Interviewer: This site on a DUF2218 domain-containing protein from Pseudomonas is largely helical, with charged side chains set among greasy ones. A binder has to cover the greasy parts without leaving buried charges unpartnered. Our binder is a nanobody, and both chains are numbered sequentially, without an antibody numbering scheme.

The target: MFNCHADIAMTAPSRCLRRLCRHWSHKFQVRFDETSAHIPFDPAVCELLVIEGGLRATLQSPDRDELVELQAVVVDHLQRMAGEPLQVEWRE

The starting nanobody: QVQLVETGGGLVQPGGSLRLSCTASGFTFSDYTMTWYRQAPGKQRELVAVISSAINYTNYTDSVRGRFTISRDNTKNMVYLQMNSLKPEDTAVYYCNVFLFNSWGQGTQVTVSS

Here is the predicted structure of the unmutated complex.
């Protein structure tokens, strides 16, 4: 099992989380509230958590290649939903 | 319908270069992360490179880092893979892909041999 996370600064993290989760609810069985989200890509999982000043994103997958691809996919979608440039550094 | 067409493969000597292209249609290309995968004979398909749409984020598998460069042109719905310093172990069929659509083209053969 491969894991990574990033703490991503942004101005309106709860709004960004809601927009992303509503967008992806059309394709995935997303569960979310105002501060947290669970996004199953199956077999990978993305979790989001509102933290002070931003969002914490976590990814896990049994496949390293899938994890690397999802790092890019999640960054793309978070930036689009946040409406501002984001600085994301994935850490293991 | 999503279509991905890979071109630019061929036979090249070790140390040589090739540039692969992928033409995408049937979706809003500029919204999606694009990837290159490859599959060598007798091996599982493996990720080579990934490029985001929104922030030009790129990443590579370790064996190609510093030698291959992924890029895209959203006005032409194209993704590219510049392959330099090619080695025999780079011999494979190369595919472009969009993760969320699970759609694959025919691929393009790259053969690195003396």

How do they meet?

Designer: Every structure and outcome here is computed, and none reflects a measured affinity. The nanobody's framework meets the target's Asp65 and Glu69. Its binding loops cover the rest: CDR1 reaches the target's Val73, Asp76 and Arg80, CDR2 runs along Val68 to Gln79 and touches Trp90, and CDR3 approaches Phe28 and Leu70.

Interviewer: What happens with serine 53 to methionine, in the nanobody's CDR2?

Designer: The predicted effect is strongly negative. Ser53 hydrogen-bonds to the target's Asp76 through both backbone and side chain, whereas methionine leaves the model unable to place the binder reliably. Losing a small hydroxyl partner for that carboxylate is a plausible cause.

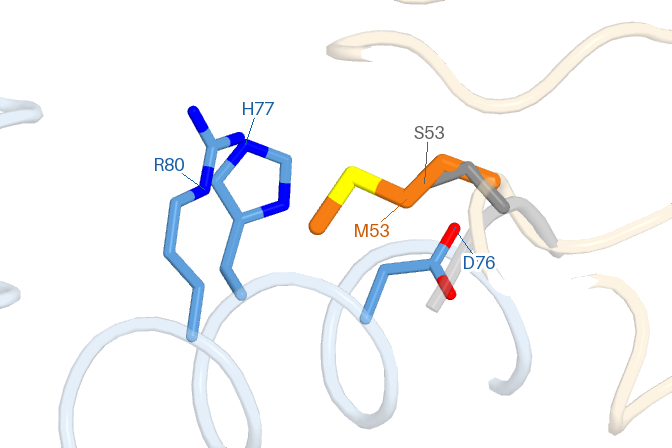
Serine 53 to methionine near Asp76, His77 and Arg80, with the old side chain gray, the new one orange and target residues blue. The close-ups each come from a single predicted structure, whose polar contacts are dashed; the text goes by what most predictions agree on, which may be fewer bonds.

Interviewer: And valine 50 to methionine, in the same loop?

Designer: That design is far less likely to bind, by the model. Val50 rests against the target's Ala72, and with methionine no dependable arrangement emerges. The longer chain may not fit so close to the helix.

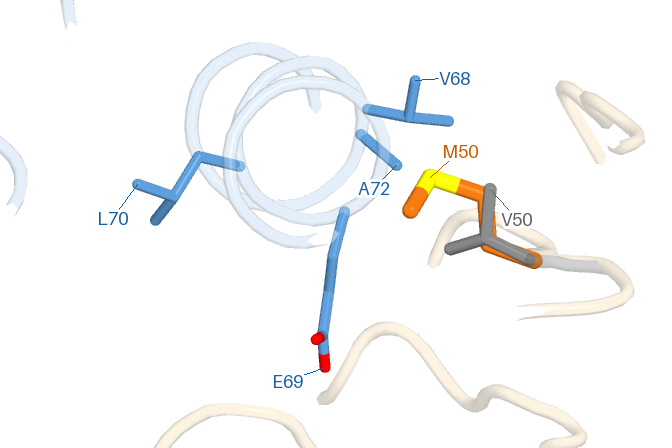
Valine 50 to methionine, overlaid on the earlier pose, near the target's Val68, Glu69 and Ala72.

Interviewer: In CDR3, what does phenylalanine 99 to tryptophan do?

Designer: It has a large positive predicted effect and becomes the best design so far. Phe99 touches the target's Glu69 and Leu70. Tryptophan keeps these and reaches Phe28, Phe41 and Val73, so its broader ring seems to fill a hydrophobic hollow more completely. The binder's Thr33 also gains contact with the target's Ala72.

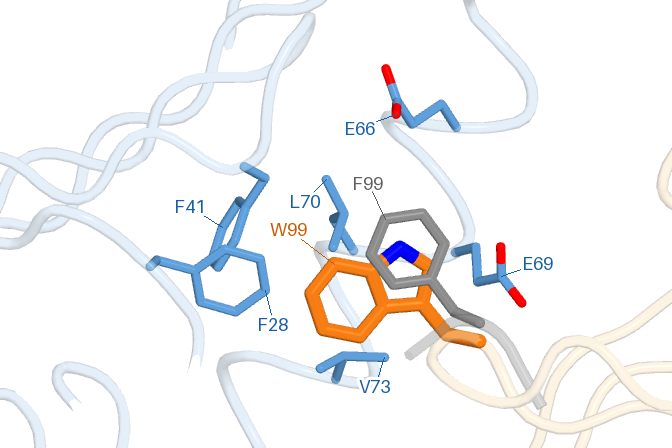
Phenylalanine 99 to tryptophan among the target's Phe28, Phe41, Glu69, Leu70 and Val73.

Interviewer: With Trp99 carried forward, how does serine 52 to arginine fare in CDR2?

Designer: Binding becomes much less likely in the model. Ser52 only grazes the target's Asp76. Arginine might seem a natural partner for that acid, but the complex has no reliable placement, perhaps because the side chain is too long.

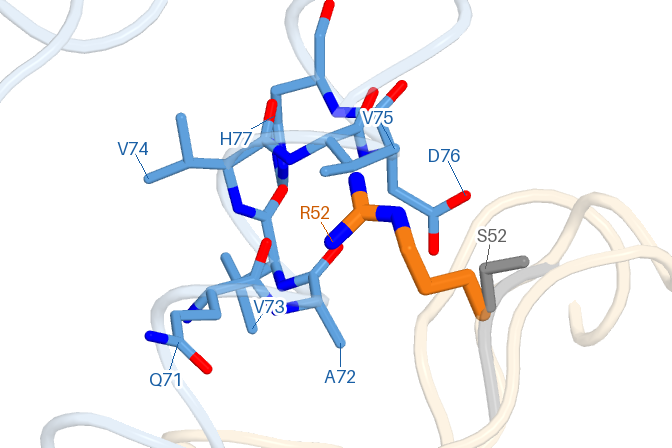
Serine 52 to arginine, overlaid on the earlier pose, beside the target's Gln71 to His77.

Interviewer: Next door, serine 53 to aspartate?

Designer: The predicted effect is large and negative. The backbone bond to the target's Asp76 survives, but the side-chain bond goes, and a carboxylate probably makes a poor neighbour for another acid. New contacts from the binder's Ala54 and Asn59 to the target's Gln79 and Gln71, respectively, do not compensate.

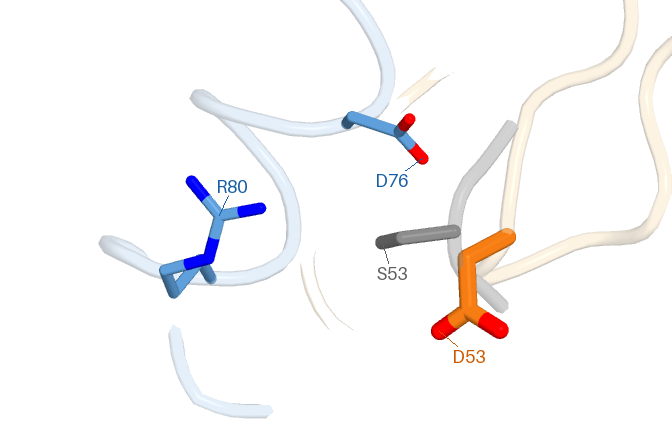
Serine 53 to aspartate beside the target's Asp76 and Arg80.

Interviewer: What about the opposite charge, serine 53 to lysine?

Designer: By the model, this too is far less likely to bind. Lysine keeps the backbone bond and lies against the target's Asp76 without replacing serine's side-chain bond. It also brings positive charge near the target's Arg80, so either charge risks repulsion here.

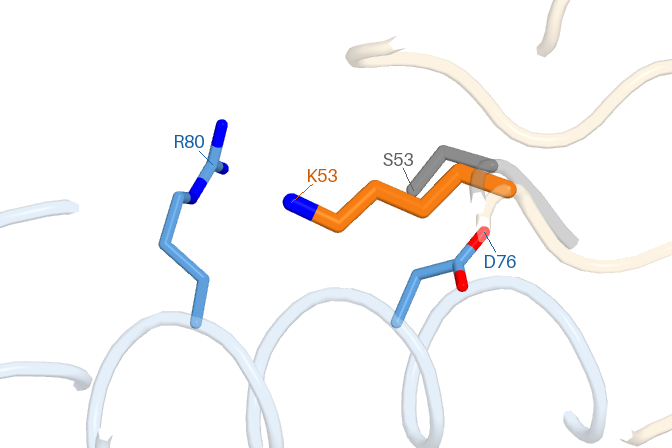
Serine 53 to lysine with the target's Asp76 and Arg80.

Interviewer: How does threonine 33 to alanine turn out, in CDR1?

Designer: Its predicted effect is negative. Thr33 covers the target's Ala72 and Val73 and hydrogen-bonds to Asp76, while alanine only brushes Val73 and Asp76. The binder's Ser53 gains a bond to the target's Arg80, and Val50 reaches its Glu69, but alanine probably leaves too much space unfilled.

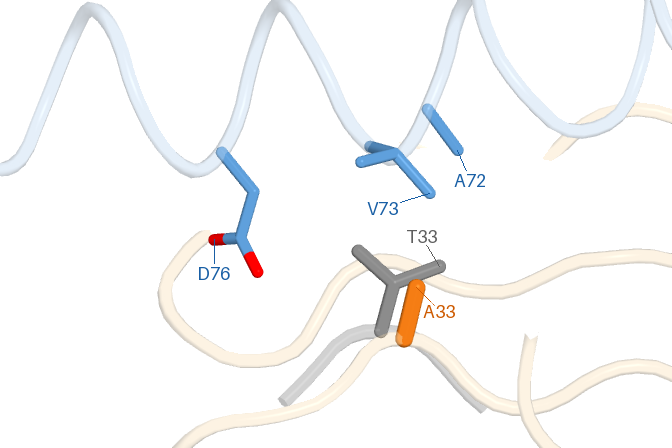
Threonine 33 to alanine facing the target's Ala72, Val73 and Asp76.

Interviewer: And serine 52 to glutamine?

Designer: The model makes it less likely to bind. Glutamine touches more than serine does, meeting the target's Ala72 and Asp76 and hydrogen-bonding to the Ala72 backbone. Yet the binder's Thr33, Leu47 and Tyr57 lose contacts while its Thr35 and Leu100 gain others. Accommodating the longer chain may shift the interface unfavorably.

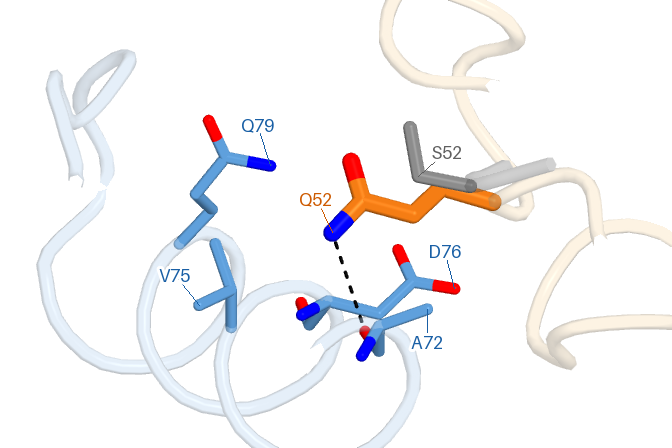
Serine 52 to glutamine near the target's Ala72, Val75, Asp76 and Gln79.

Interviewer: What comes of valine 50 to phenylalanine?

Designer: A strongly negative predicted effect. Valine's contact with the target's Ala72 gives way to a complex the model cannot settle on. Methionine and phenylalanine are both hydrophobic and both larger than valine, which points to limited room.

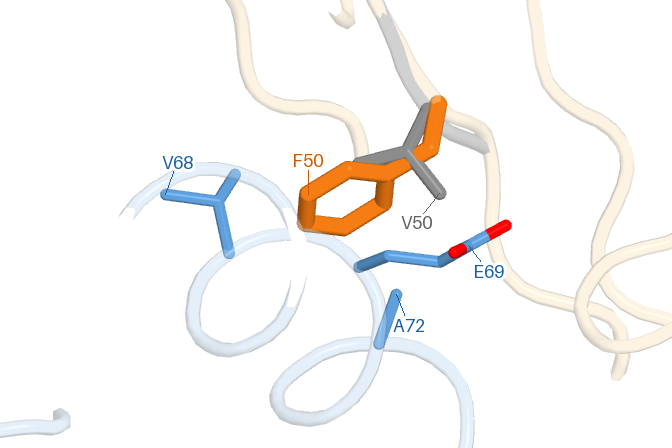
Valine 50 to phenylalanine, overlaid on the earlier pose, near the target's Val68, Glu69 and Ala72.

Interviewer: How about threonine 33 to valine?

Designer: This design is more likely to bind, by the model, and becomes the best so far. Valine gives up threonine's hydrogen bonds to the target's Asp76 but fits against Ala72, Val73 and Asp76, and the binder's Ser52 now rests on Asp76 too. Considering alanine's result, the branched shape appears to matter more than the hydroxyl.

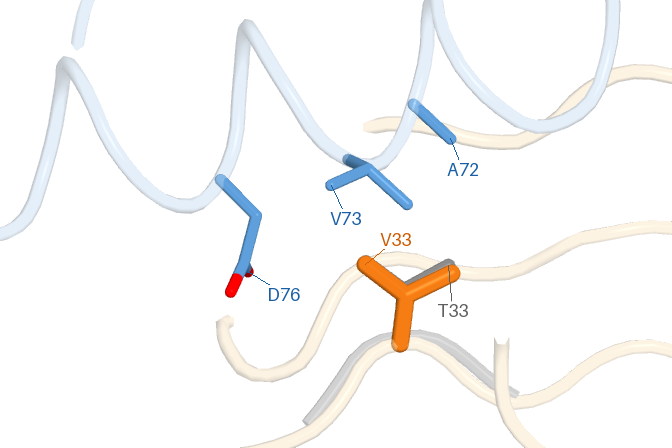
Threonine 33 to valine against the target's Ala72, Val73 and Asp76.

Interviewer: On the design with Val33 and Trp99, what does serine 53 to isoleucine do?

Designer: The predicted effect is heavily negative. Isoleucine touches the target's Asp76 and retains the backbone bond, but has no hydroxyl to offer. The binder's Asp31 also loses its backbone bond to the target's Arg80, and Ser52 its contact with Asp76. Every replacement tried here is bulkier than serine and lacks its hydroxyl, so either feature could matter.

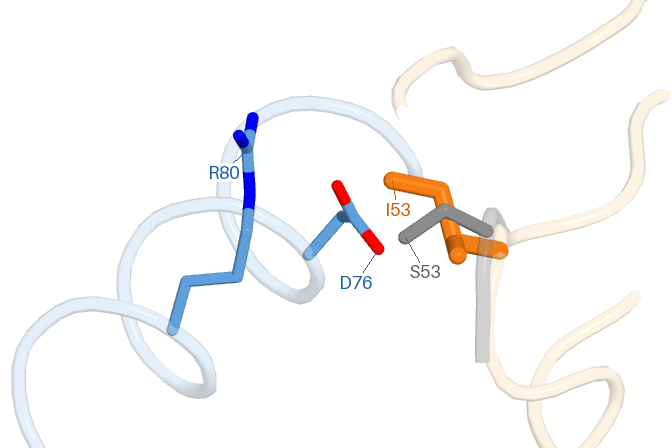
Serine 53 to isoleucine beside the target's Asp76 and Arg80.

Interviewer: Further along CDR2, tyrosine 57 to isoleucine?

Designer: It is much less likely to bind, according to the model. Tyr57 spans the target's Gln71, Ala72, Val75 and Trp90. Isoleucine reaches only Ala72 and Val75, and the binder's Val33 loses contact with Ala72. The shorter side chain seems unable to cover this patch.

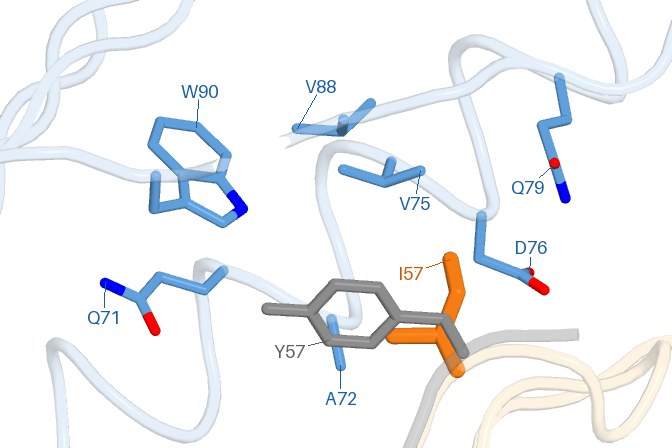
Tyrosine 57 to isoleucine near the target's Gln71, Ala72, Val75 and Trp90.

Interviewer: And serine 52 to valine?

Designer: The predicted effect is positive, making this the best design so far. Serine touches only the target's Asp76, and valine adds Ala72, although the binder's Tyr57 loses contact with the target's Gln71. A compact nonpolar group apparently fills the gap without the crowding suspected for glutamine and arginine.

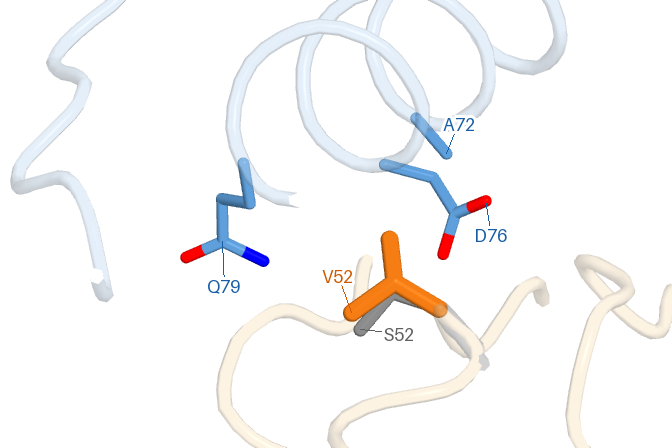
Serine 52 to valine near the target's Ala72, Asp76 and Gln79.

Interviewer: Keeping Val52 as well, what about aspartate 31 to glutamate in CDR1?

Designer: The predicted effect is essentially neutral, so Asp31 stays. Either residue hydrogen-bonds to the target's Arg80 through the binder's backbone, which may explain why side-chain length makes little difference.

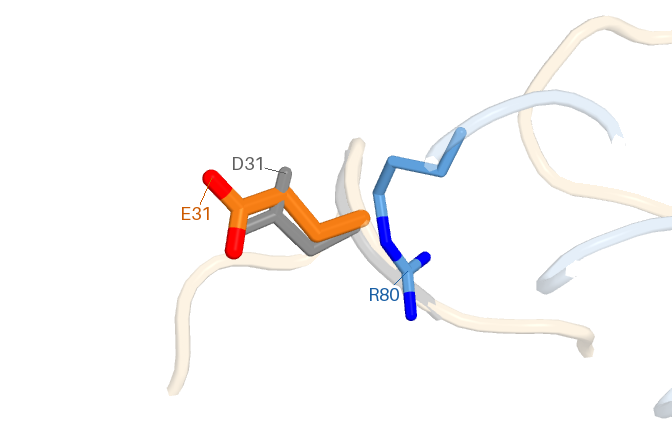
Aspartate 31 to glutamate beside the target's Arg80.

Interviewer: What does the model make of tyrosine 57 to tryptophan?

Designer: It finds binding far less likely. Tyr57 by now hydrogen-bonds to the target's Trp90, besides touching it, Ala72 and Val75. Tryptophan keeps that packing, adds Gln71 and bonds to the Val88 backbone, but loses the bond to Trp90. The binder's Trp99 also slips off the target's Phe28. These losses may contribute, though the contacts hardly explain so large a drop.

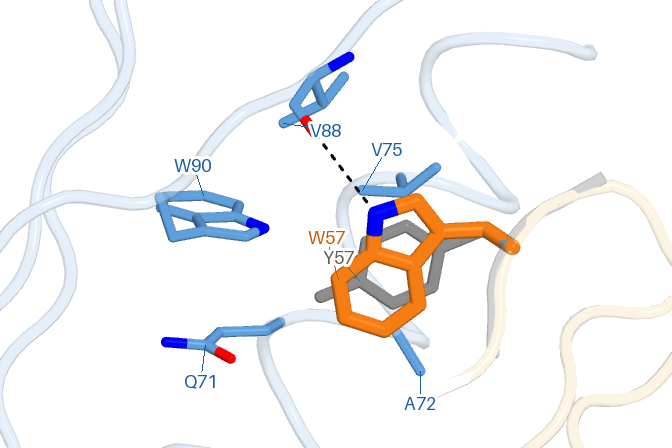
Tyrosine 57 to tryptophan among the target's Gln71, Ala72, Val75, Val88 and Trp90.

Interviewer: Nearby in CDR2, asparagine 59 to lysine?

Designer: The predicted effect is negative. Lysine retains asparagine's contact with the target's Val68 and adds a hydrogen bond to Gln71, while the binder's Tyr37 gains packing against the target's Glu69. Those contacts leave the result unexplained.

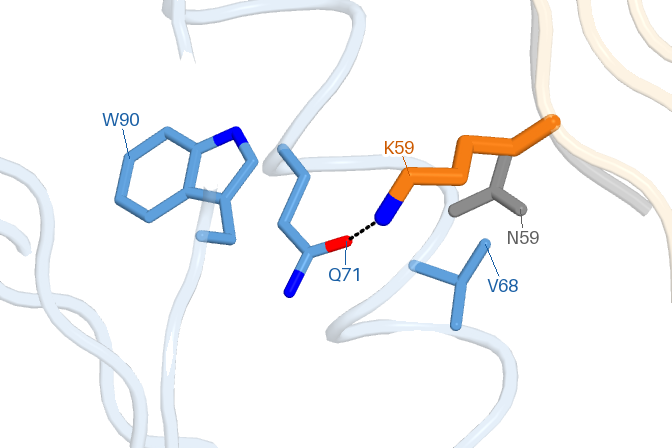
Asparagine 59 to lysine near the target's Val68, Gln71 and Trp90.

Interviewer: How does valine 33 to tyrosine compare?

Designer: The model rates it much less likely to bind. Tyrosine keeps valine's contacts with the target's Val73 and Asp76 but loses Ala72. The binder's Thr35 also loses its hydrogen bond to the target's Glu69, though Asn59 gains one to Gln71. The ring is probably too bulky for this spot.

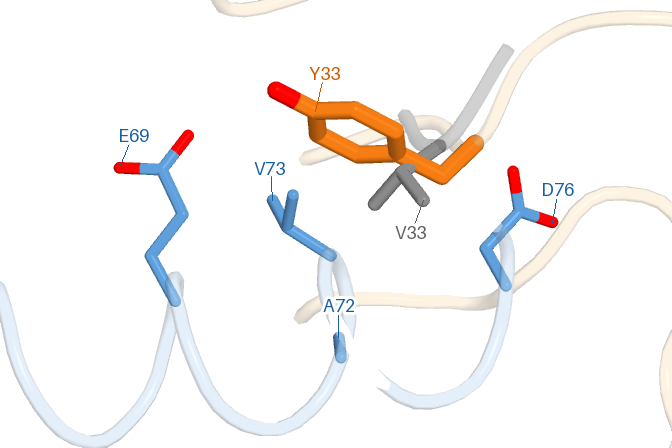
Valine 33 to tyrosine near the target's Glu69, Ala72, Val73 and Asp76.

Interviewer: And tyrosine 57 to leucine?

Designer: The predicted effect is sharply negative. Tyrosine lies across the target's Ala72, Val75 and Trp90, while the leucine design has no trustworthy pose to inspect. As with isoleucine, being hydrophobic seems insufficient without the ring and its hydroxyl.

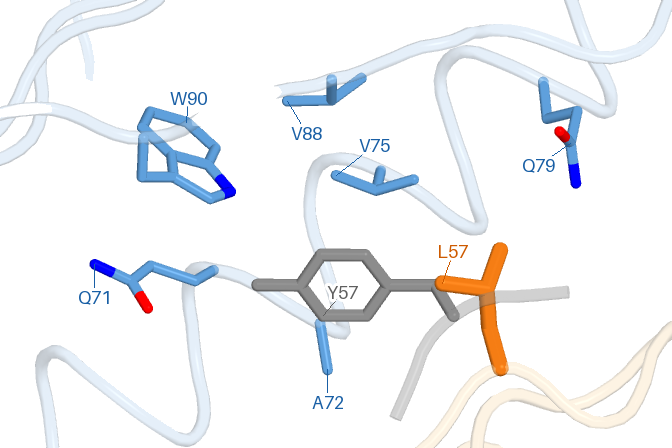
Tyrosine 57 to leucine near the target's Ala72, Val75 and Trp90.

Interviewer: What about tyrosine 57 to arginine?

Designer: Modelled binding is far less likely. Arginine trades tyrosine's packing and its bond to the target's Trp90 for a hydrogen bond to the Leu86 backbone. The binder's Asn56 loses its bond to the target's Gln79, and Asn59 loses contact with Val68. A flexible, charged chain appears poorly suited to this greasy patch.

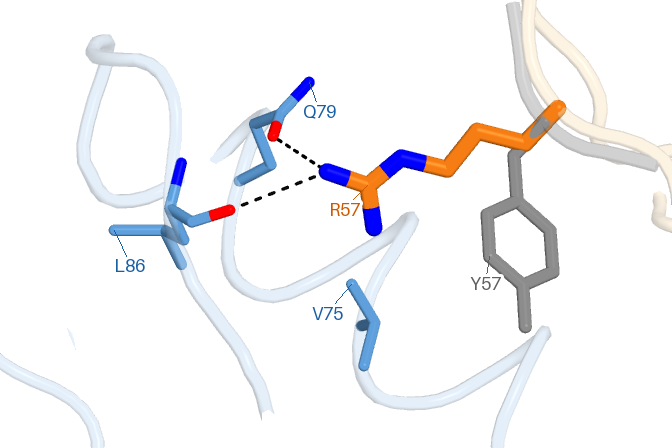
Tyrosine 57 to arginine, with the old binder overlaid on the new pose, near the target's Val75, Gln79 and Leu86.

Interviewer: Which design comes out best overall?

Designer: The one combining phenylalanine 99 to tryptophan, threonine 33 to valine and serine 52 to valine. By the model, it is far more likely to bind than the starting nanobody, and its interface is predicted with confidence.

Its sequence: QVQLVETGGGLVQPGGSLRLSCTASGFTFSDYVMTWYRQAPGKQRELVAVIVSAINYTNYTDSVRGRFTISRDNTKNMVYLQMNSLKPEDTAVYYCNVWLFNSWGQGTQVTVSS

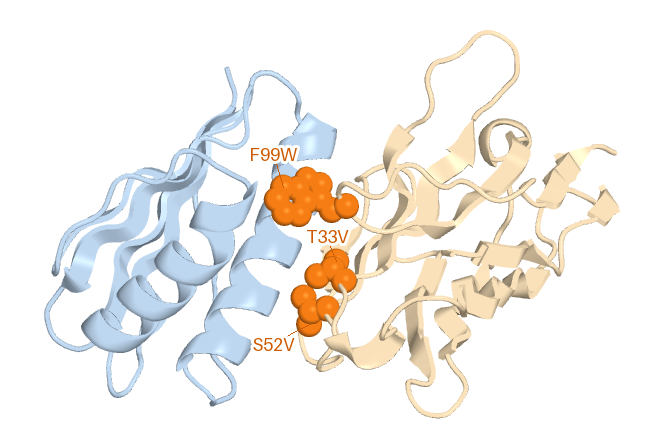
The final complex, with the target pale blue, the binder pale orange and side chains that differ from the start as orange spheres.

Interviewer: So what does this target want from a binder?

Designer: The predictions favor a broad aromatic side chain at binder position 99, with tryptophan reaching the target's Phe28, Phe41, Leu70 and Val73. Around the target's Ala72, they favor compact, branched valines at binder positions 33, 50 and 52. They also favor keeping Ser53, whose hydroxyl bonds to the target's Asp76, and Tyr57, which covers the target's Ala72, Val75 and Trp90 and bonds to the last.

The binder's Thr35 and Tyr37 bond to the target's Glu69, and Leu47 meets its Asp65, though these positions are untested. Binder position 31 accepts either acid.

The predictions argue against long or bulky side chains at 33, 50 and 52, alanine at 33, charge or bulk at 53, lysine at 59, and every alternative tried for Tyr57. Close fit seems to count for more here than an added hydrogen bond.